Designing an antibody against a bacterial LysR-type helix-turn-helix protein

The target, a bacterial HTH LysR-type domain-containing protein, possibly shown as a single domain: MLDFRMETFLTVCNDMNFTHAAEHLNLTQPAVSQHIKHLEKTYGTELFIRDKKKLRLTPAGEILRSALETMRNDENTLKNECRRV

The starting antibody Fv, with its heavy and light variable domains: VH: DVQLQESGPSLVKPSQTLSLTCSVTGDSISSDRWSWIRKFPGNRLEYMGYVGYSGVRYYNPSLKSRISITRDTSKNQYYLDLNSVTTEDTATYYCANSSFNYWGQGTLVTVSA VL: DIVLTQSPATLSVTPGNSVSLSCRASQSVGTYLHWYQQKSHESPRLLIKYASHSESGIPSRFRGRGRGTRFRLSINSVETEDFGMYFCQQTYNLPYTFGGGTKLEIK

Here is the predicted structure of the unmutated complex.
């Protein structure tokens, strides 16, 4: 269900740091940036902003973060339900 | 450097609403998620929920019908309301930022008749 | 909910010795597992994030490792200021959950 770029997005959100997300995911920082740019194009809006040295979610970014977390929880629930049959 | 401070009553009677305030300095609450966590006697920690940007909220299902987390961006504060408390809600309540590297000092709330 | 089980519940150690604390998850949390120290009358202090990455300002004697369901926090050459409670936390699924804690105490 979740695209690997969506997992990249959630990983950036956990630390609000592209370089740390890259290290965690075994990706380059440019690859992380490309994943985020793709998502911003897909949703037609910026998901992060830089305020001086700090990275922040935009309102759209927070909405996306919450929606993706719900989808990940639901996917895990679905997998558990399927294993019961 | 982010600082959080919990405030509110230390004693609440059963069936009442527990209401706490978290005051944040060093960052704007409008651009991040802000959480409430509580620690029961016996060292059990429970994640209660968050309020995020644009008013997005999450509540732990264990508290769903009783919990409300709100914010006031003009005061840079966010709030916890826990309805219909019992003695089992006696705990130290903490506020924390989204990465959990900044916590308030915690405030002990005792629920007792 | 993802259950985190910490062991041992209590660990007695003489300062200068090394210890290892265990955290086991009821299902995979990837590397979204974090370690906290909490001393009496203090708030939790983040030590290790994402299983193995030290938070800024944390002494190098604290090291974390693990992935999936099994995680460890090592403290090399325990110092007197290290005594207190240690908690693990997962942030893979909501609600986030914490382990029951390990008390590190002087032998």

Numbering runs sequentially along each chain. Antibody residues carry H: for heavy or L: for light, and target residues have no prefix. All structures and binding outcomes here are computed, not measured.

The site is mostly helical, with some strand and loop. At the start, H:Ser31 hydrogen-bonds to Arg56 on a strand, H:Tyr53 lies against Thr58, Pro59 and Glu62, and H:Arg33 forms salt bridges with Glu62 and Glu69. The light chain meets Thr11, Asn14, Asp15 and His24 through its first two complementarity-determining regions (CDRs) and the framework residue L:Lys49. CDR-L3 follows the helix from Glu69 to Asn76. Each design is compared with the parent sequence, meaning the best one so far.

Predicted engagement of the target wanes with L:L94A, in CDR-L3. L:Leu94 rests against Glu69 and hydrogen-bonds to Asn73 through its backbone, whereas the alanine variant cannot be placed reliably on the target. Alanine has the same backbone, so the loss of nonpolar bulk is the likely cause. Leucine stays.

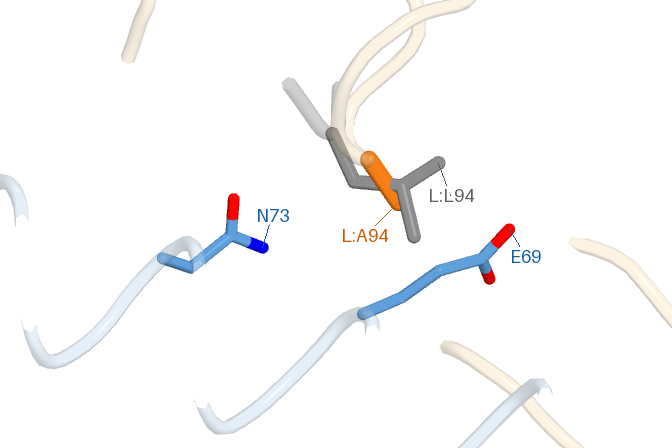
L:L94A beside Glu69 and Asn73, with the old side chain gray, the new one orange and target residues blue, as in all the close-ups. Only one of the repeated predictions is pictured each time, with dashes for its possible hydrogen bonds; some don't hold up in repeat predictions, and the text doesn't count them.

In silico, H:S31Y in CDR-H1 should raise affinity for the target. Serine both hydrogen-bonds to Arg56 and packs against it, while tyrosine keeps only the packing. Elsewhere, H:Asp32 gains a salt bridge with Arg56 and L:Gln27 a hydrogen bond to Asn80. An aromatic ring offers arginine a broad surface, which may help along with these new bonds. The mutation joins the parent sequence.

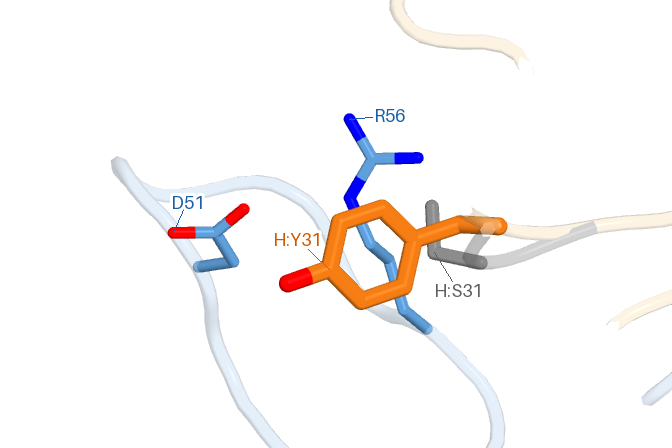
H:S31Y with the target's Asp51 and Arg56.

L:L94I, when placed in the parent sequence, leaves predicted binding about where it was. In this parent the leucine packs against Glu69; isoleucine instead shows the backbone hydrogen bond to Asn73. Taken with the alanine result, this suggests that a large aliphatic side chain matters more than either individual contact. Leucine is retained.

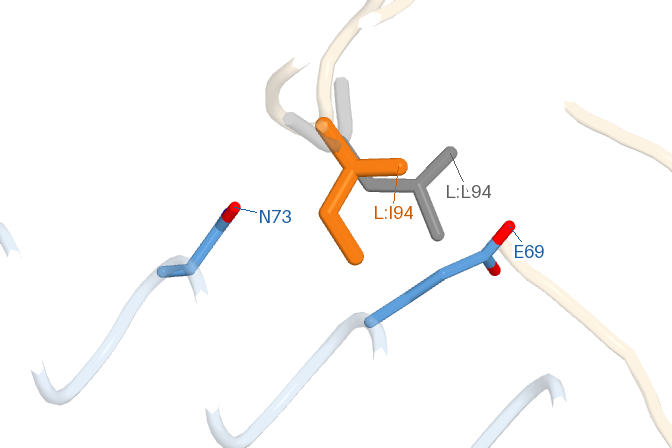
L:L94I near Glu69 and Asn73 of the target.

H:D32T, in CDR-H1, probably impairs binding severely, according to the model. Aspartate forms a salt bridge with Arg56, which neutral threonine cannot reproduce, and the variant has no trustworthy bound structure. The lost charge is one plausible cause, although a β-branched residue could also disturb the loop. Aspartate stays.

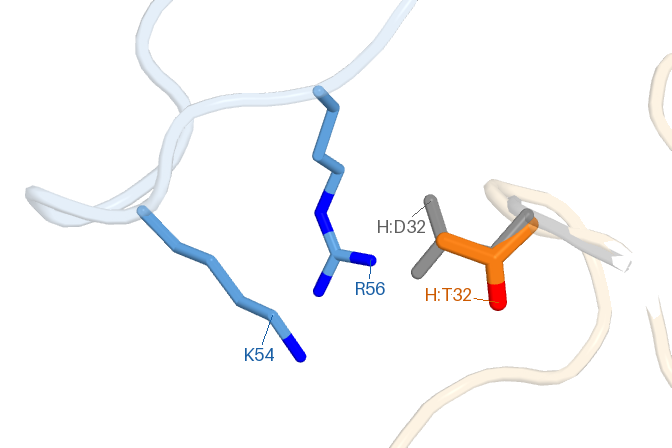
H:D32T laid onto the parent's pose, with Lys54 and Arg56.

The H:Y53I variant, altered in CDR-H2, engages the target more strongly in the prediction. Tyrosine covers Thr58, Pro59 and Glu62; isoleucine keeps the latter two and trades Thr58 for Leu57. A non-aromatic side chain may fit this partly nonpolar patch better. The gain comes despite losing the bond from L:Tyr32 to Thr11 and the salt bridge from H:Asp32 to Arg56, so that bridge may not be all the aspartate contributes. Isoleucine is carried forward.

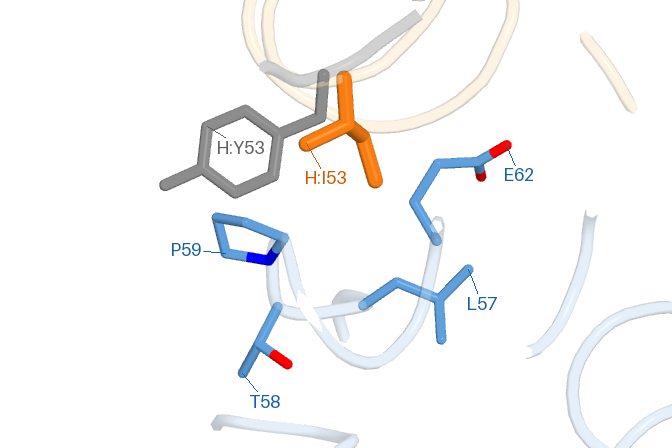
H:Y53I against Leu57, Thr58, Pro59 and Glu62.

By computation, L:Y92R in CDR-L3 should lower affinity for the target. Tyrosine lies against Arg72 and hydrogen-bonds to it through the backbone. Arginine preserves both contacts and adds a salt bridge with Glu7, but it also puts a positive charge beside Arg72. Repulsion, or the loss of the ring, apparently outweighs the new bridge. The parent sequence stands.

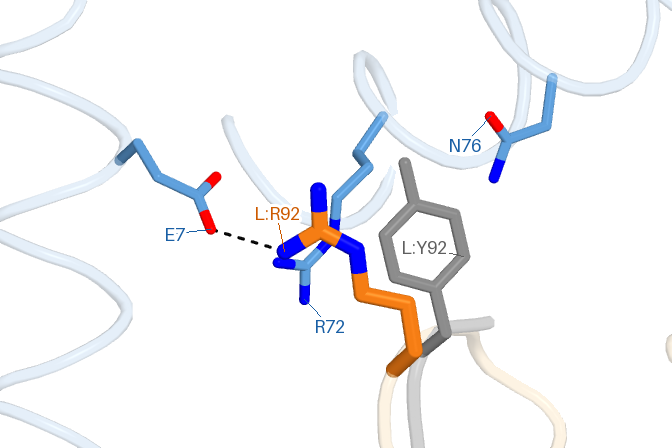
L:Y92R with Glu7, Arg72 and Asn76.

Placing L:Y50R in CDR-L2 of the parent sequence hardly shifts modelled binding. Packing against Asn14 and His24 gives way to a salt bridge with Asp15. Meanwhile L:Thr31 settles against His24, L:Tyr32 regains its bond to Thr11, and L:Asn93 loses one to Asn76. The gains and losses seem to cancel, and tyrosine is kept.

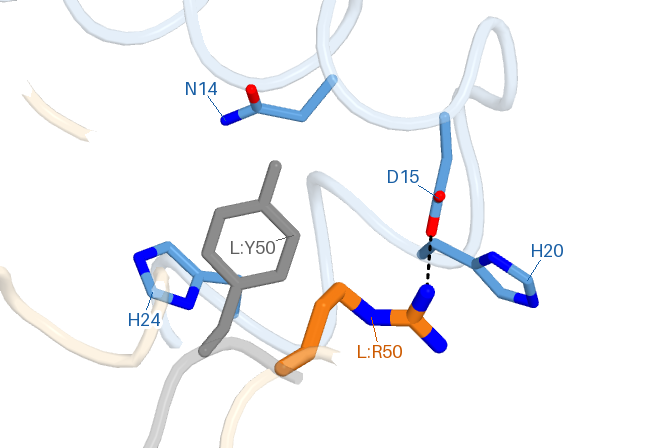
L:Y50R among Asn14, Asp15, His20 and His24.

H:V56I, in CDR-H2, probably makes no difference to predicted binding. Valine only grazes Glu62 and Ser66, while isoleucine, one carbon larger, packs against Glu62. A little more hydrocarbon beside a charged residue seems to be worth little. Valine remains.

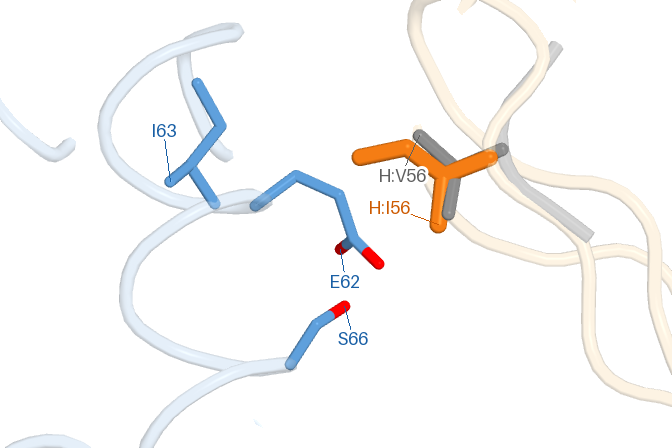
H:V56I next to Glu62, Ile63 and Ser66.

Computed engagement persists essentially unchanged with H:G26D, in CDR-H1. Glycine just brushes Lys54, and aspartate finds no lasting partner, although L:Thr31 picks up a contact with His24 elsewhere. An acid near a lysine does not guarantee a salt bridge. The mutation is dropped.

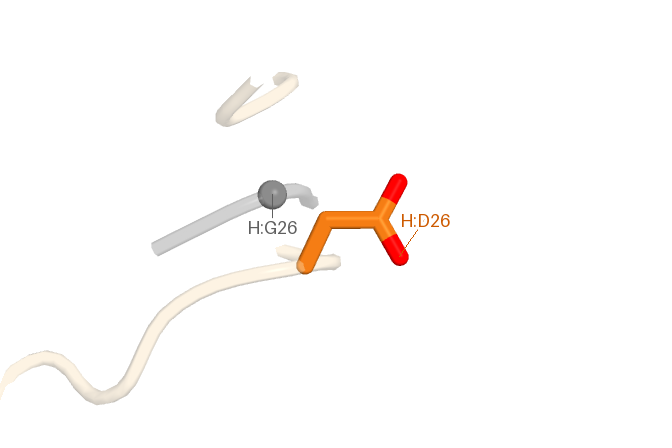
H:G26D, with no target residue close enough to be drawn.

In silico, H:S98N in CDR-H3 should increase affinity. Serine makes no consistent contact, whereas asparagine hydrogen-bonds to both the backbone of Cys13 and Arg65. Its longer side chain ends in an amide that can donate and accept hydrogen bonds, which likely lets it span these two parts of the target. Other contacts appear too: H:Ser99 bonds to the backbone of Asn14, H:Asp32 packs against Met16, and L:Tyr32 bonds to Glu7. This design becomes the parent sequence.

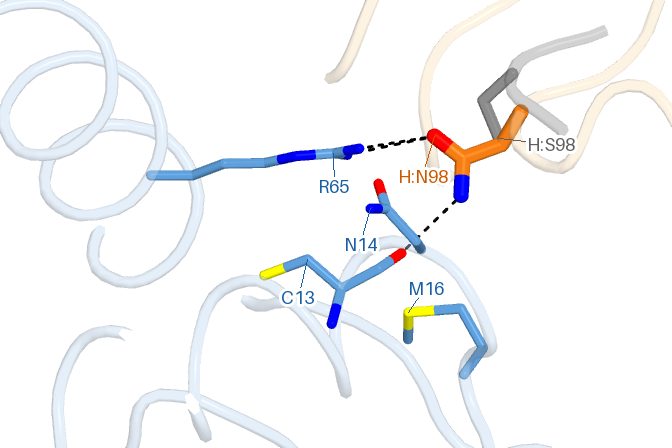
H:S98N with Cys13, Asn14, Met16 and Arg65.

L:S28G, introduced into CDR-L1, leaves expected binding much as it was. Serine is only in glancing contact with Asn76, and glycine makes no regular contact at all. This side chain appears to contribute little at the rim of the interface. Serine stays.

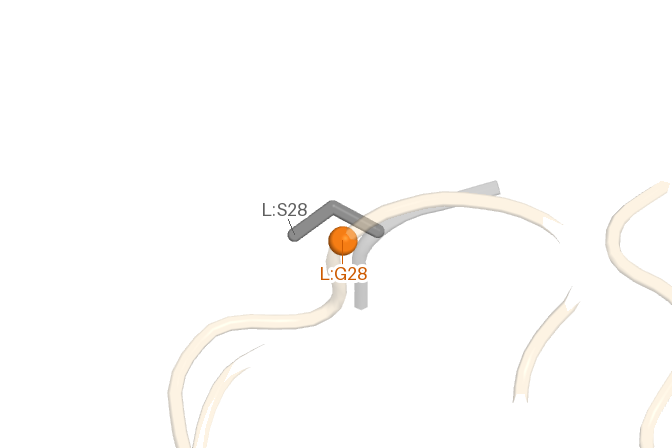
L:S28G, with no target residue within drawing range.

L:N93Y, in CDR-L3, probably improves binding, as modelled. Asparagine packs against Asn73 and hydrogen-bonds to it. Tyrosine extends across Arg72, Asn73 and Asn76 and hydrogen-bonds to Asn76, so covering more of the helix is a reasonable explanation. L:His53 also gains packing against Glu23 and L:Leu94 against Glu69, while L:Tyr32 loses touch with Arg72. The mutation is adopted.

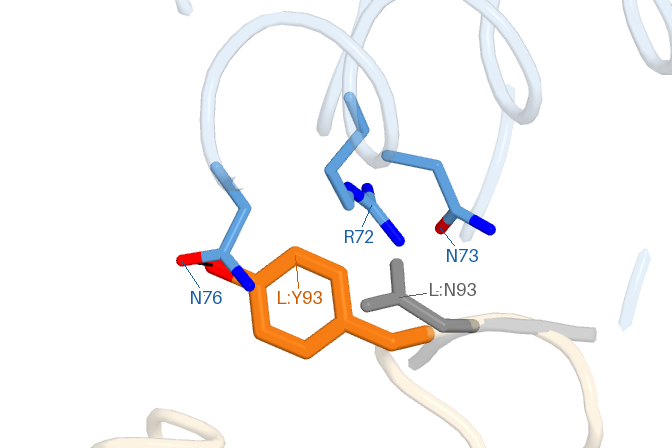
L:N93Y alongside Arg72, Asn73 and Asn76.

Predicted engagement holds steady with H:I53R, in CDR-H2. Isoleucine contacts Leu57, Pro59 and Glu62. Arginine lies along Thr58, Pro59 and Glu62 and hydrogen-bonds to the backbone of Leu57, but forms no salt bridge with Glu62. H:Ser54 gains packing against Pro59, while H:Tyr31 loses a bond to Asp51 and L:Tyr50 a contact with Thr11. Arginine's aliphatic stem may simply stand in for isoleucine, which is retained.

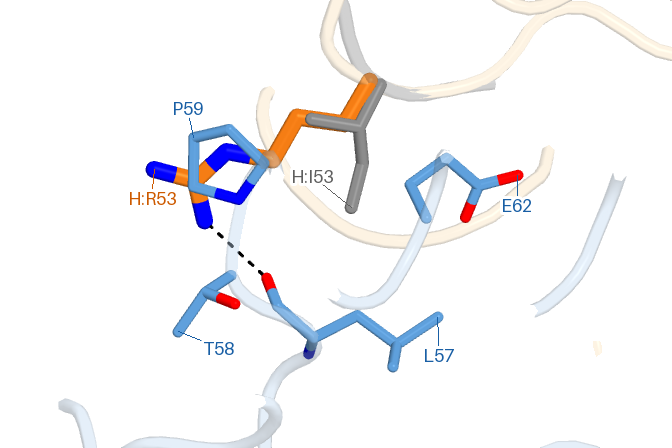
H:I53R with Leu57, Thr58, Pro59 and Glu62.

In the model, L:Y92F in CDR-L3 should not appreciably alter affinity. Phenylalanine keeps both the packing against Arg72 and the backbone hydrogen bond, though H:Ile53 slips off Leu57 elsewhere. The hydroxyl thus looks dispensable, and the comparison with arginine suggests that an uncharged ring is what suits this position. Tyrosine stays.

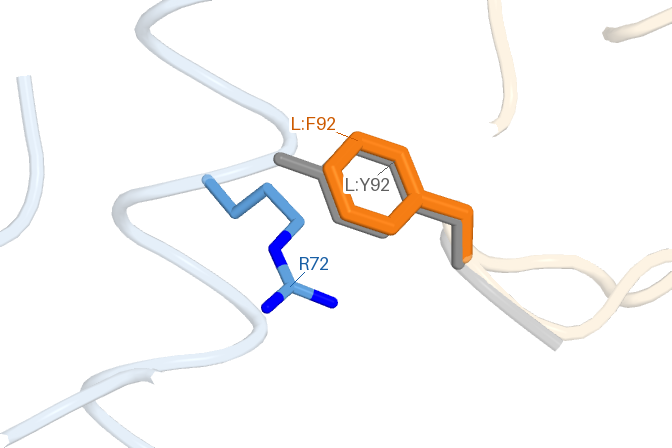
L:Y92F beside the target's Arg72.

L:Y96H, when placed in CDR-L3 of the parent sequence, leaves computed binding at about the same level. Tyrosine scarcely reaches Glu69, and the smaller histidine has no persistent target contact. There seems to be little interaction here to lose, and the mutation is not kept.

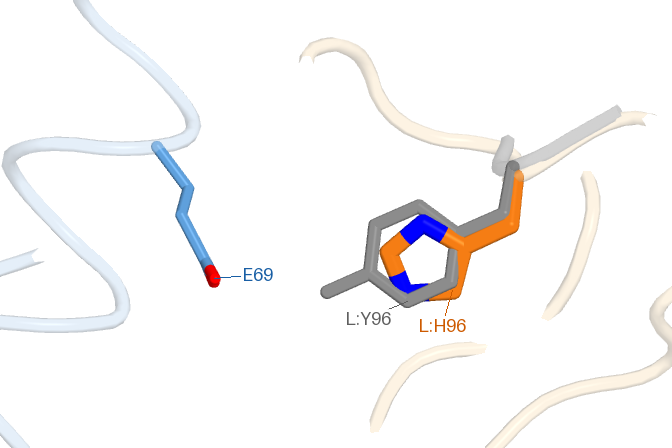
L:Y96H with Glu69 of the target.

H:I29V, in CDR-H1, probably has no real effect on modelled binding. Neither side chain keeps in contact with the target. In CDR-H2, H:Ser54 gains packing against Pro59 and H:Ile53 loses Leu57, small adjustments that appear to balance. The parent sequence is unchanged.

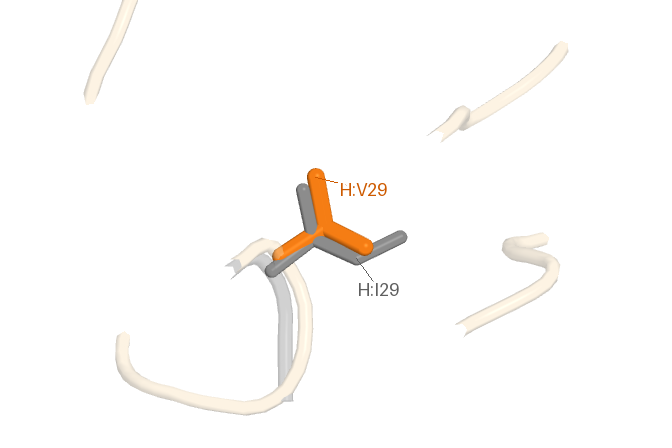
H:I29V, with no target residue near enough to show.

With H:S54A in CDR-H2 and L:Y32W in CDR-L1 made together, predicted engagement of the target intensifies. H:Ser54 only skims Pro59, whereas alanine packs against it. L:Tyr32 hydrogen-bonds to Glu7 and Thr11, whereas tryptophan gives up those bonds and lies against Leu10 and Thr11. H:Ile53 loses its contact with Leu57. Both mutations bring nonpolar surface to nonpolar parts of the target, which may explain the gain, but neither is tested alone, so the credit cannot be divided. Both are kept.

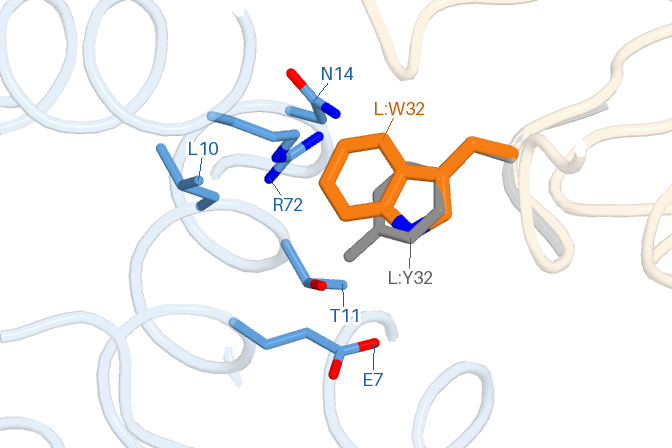
L:Y32W with Glu7, Leu10, Thr11, Asn14 and Arg72.

That design is the best overall. It carries H:S31Y, H:Y53I, H:S54A, H:S98N, L:Y32W and L:N93Y, has a confidently modelled interface, and is predicted to bind far better than the starting antibody.

Its sequence is: VH: DVQLQESGPSLVKPSQTLSLTCSVTGDSISYDRWSWIRKFPGNRLEYMGYVGIAGVRYYNPSLKSRISITRDTSKNQYYLDLNSVTTEDTATYYCANNSFNYWGQGTLVTVSA VL: DIVLTQSPATLSVTPGNSVSLSCRASQSVGTWLHWYQQKSHESPRLLIKYASHSESGIPSRFRGRGRGTRFRLSINSVETEDFGMYFCQQTYYLPYTFGGGTKLEIK

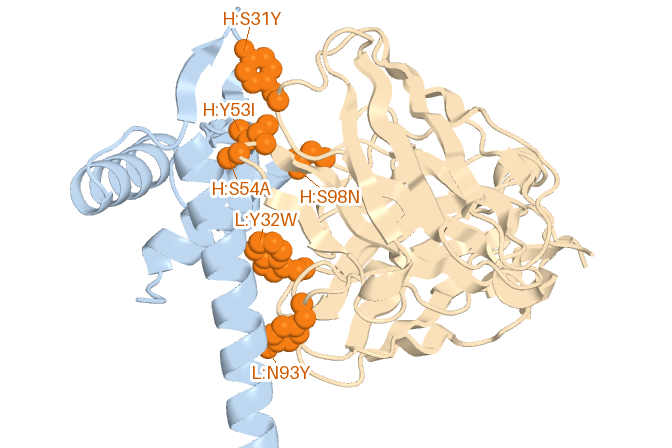
The whole final complex, with the target pale blue, the antibody pale orange and the side chains that differ from the start as orange spheres.

For this target, the predictions favor acidic and aromatic side chains around Arg56. In the final model, H:Asp32 again forms a salt bridge with it, H:Asp27 pairs with both Lys54 and Arg56, and H:Tyr31 packs against Arg56 while bonding to Asp51. Around Pro59 and Glu62, they favor isoleucine over tyrosine at H:53, with arginine doing about as well as isoleucine. At H:98 they favor an amide that reaches Arg65 and the backbone of Cys13. H:Arg33 pairs with Glu62 and Glu69, and L:Lys49 with Asp15, although neither antibody residue is varied here.

Along the helix from Glu69 to Asn76, the predictions favor aromatic rings in the places held by L:Tyr92 and L:Tyr93, and a large aliphatic side chain at L:94. Tryptophan at L:32 over Leu10 and Thr11, and alanine at H:54 against Pro59, are supported as a pair. The predictions argue against threonine in place of H:Asp32, against shrinking L:Leu94 to alanine, and against replacing L:Tyr92 with a positive charge beside Arg72. The mutations tried at the margins, at H:26, H:29, H:56, L:28 and L:96, offer little predicted benefit.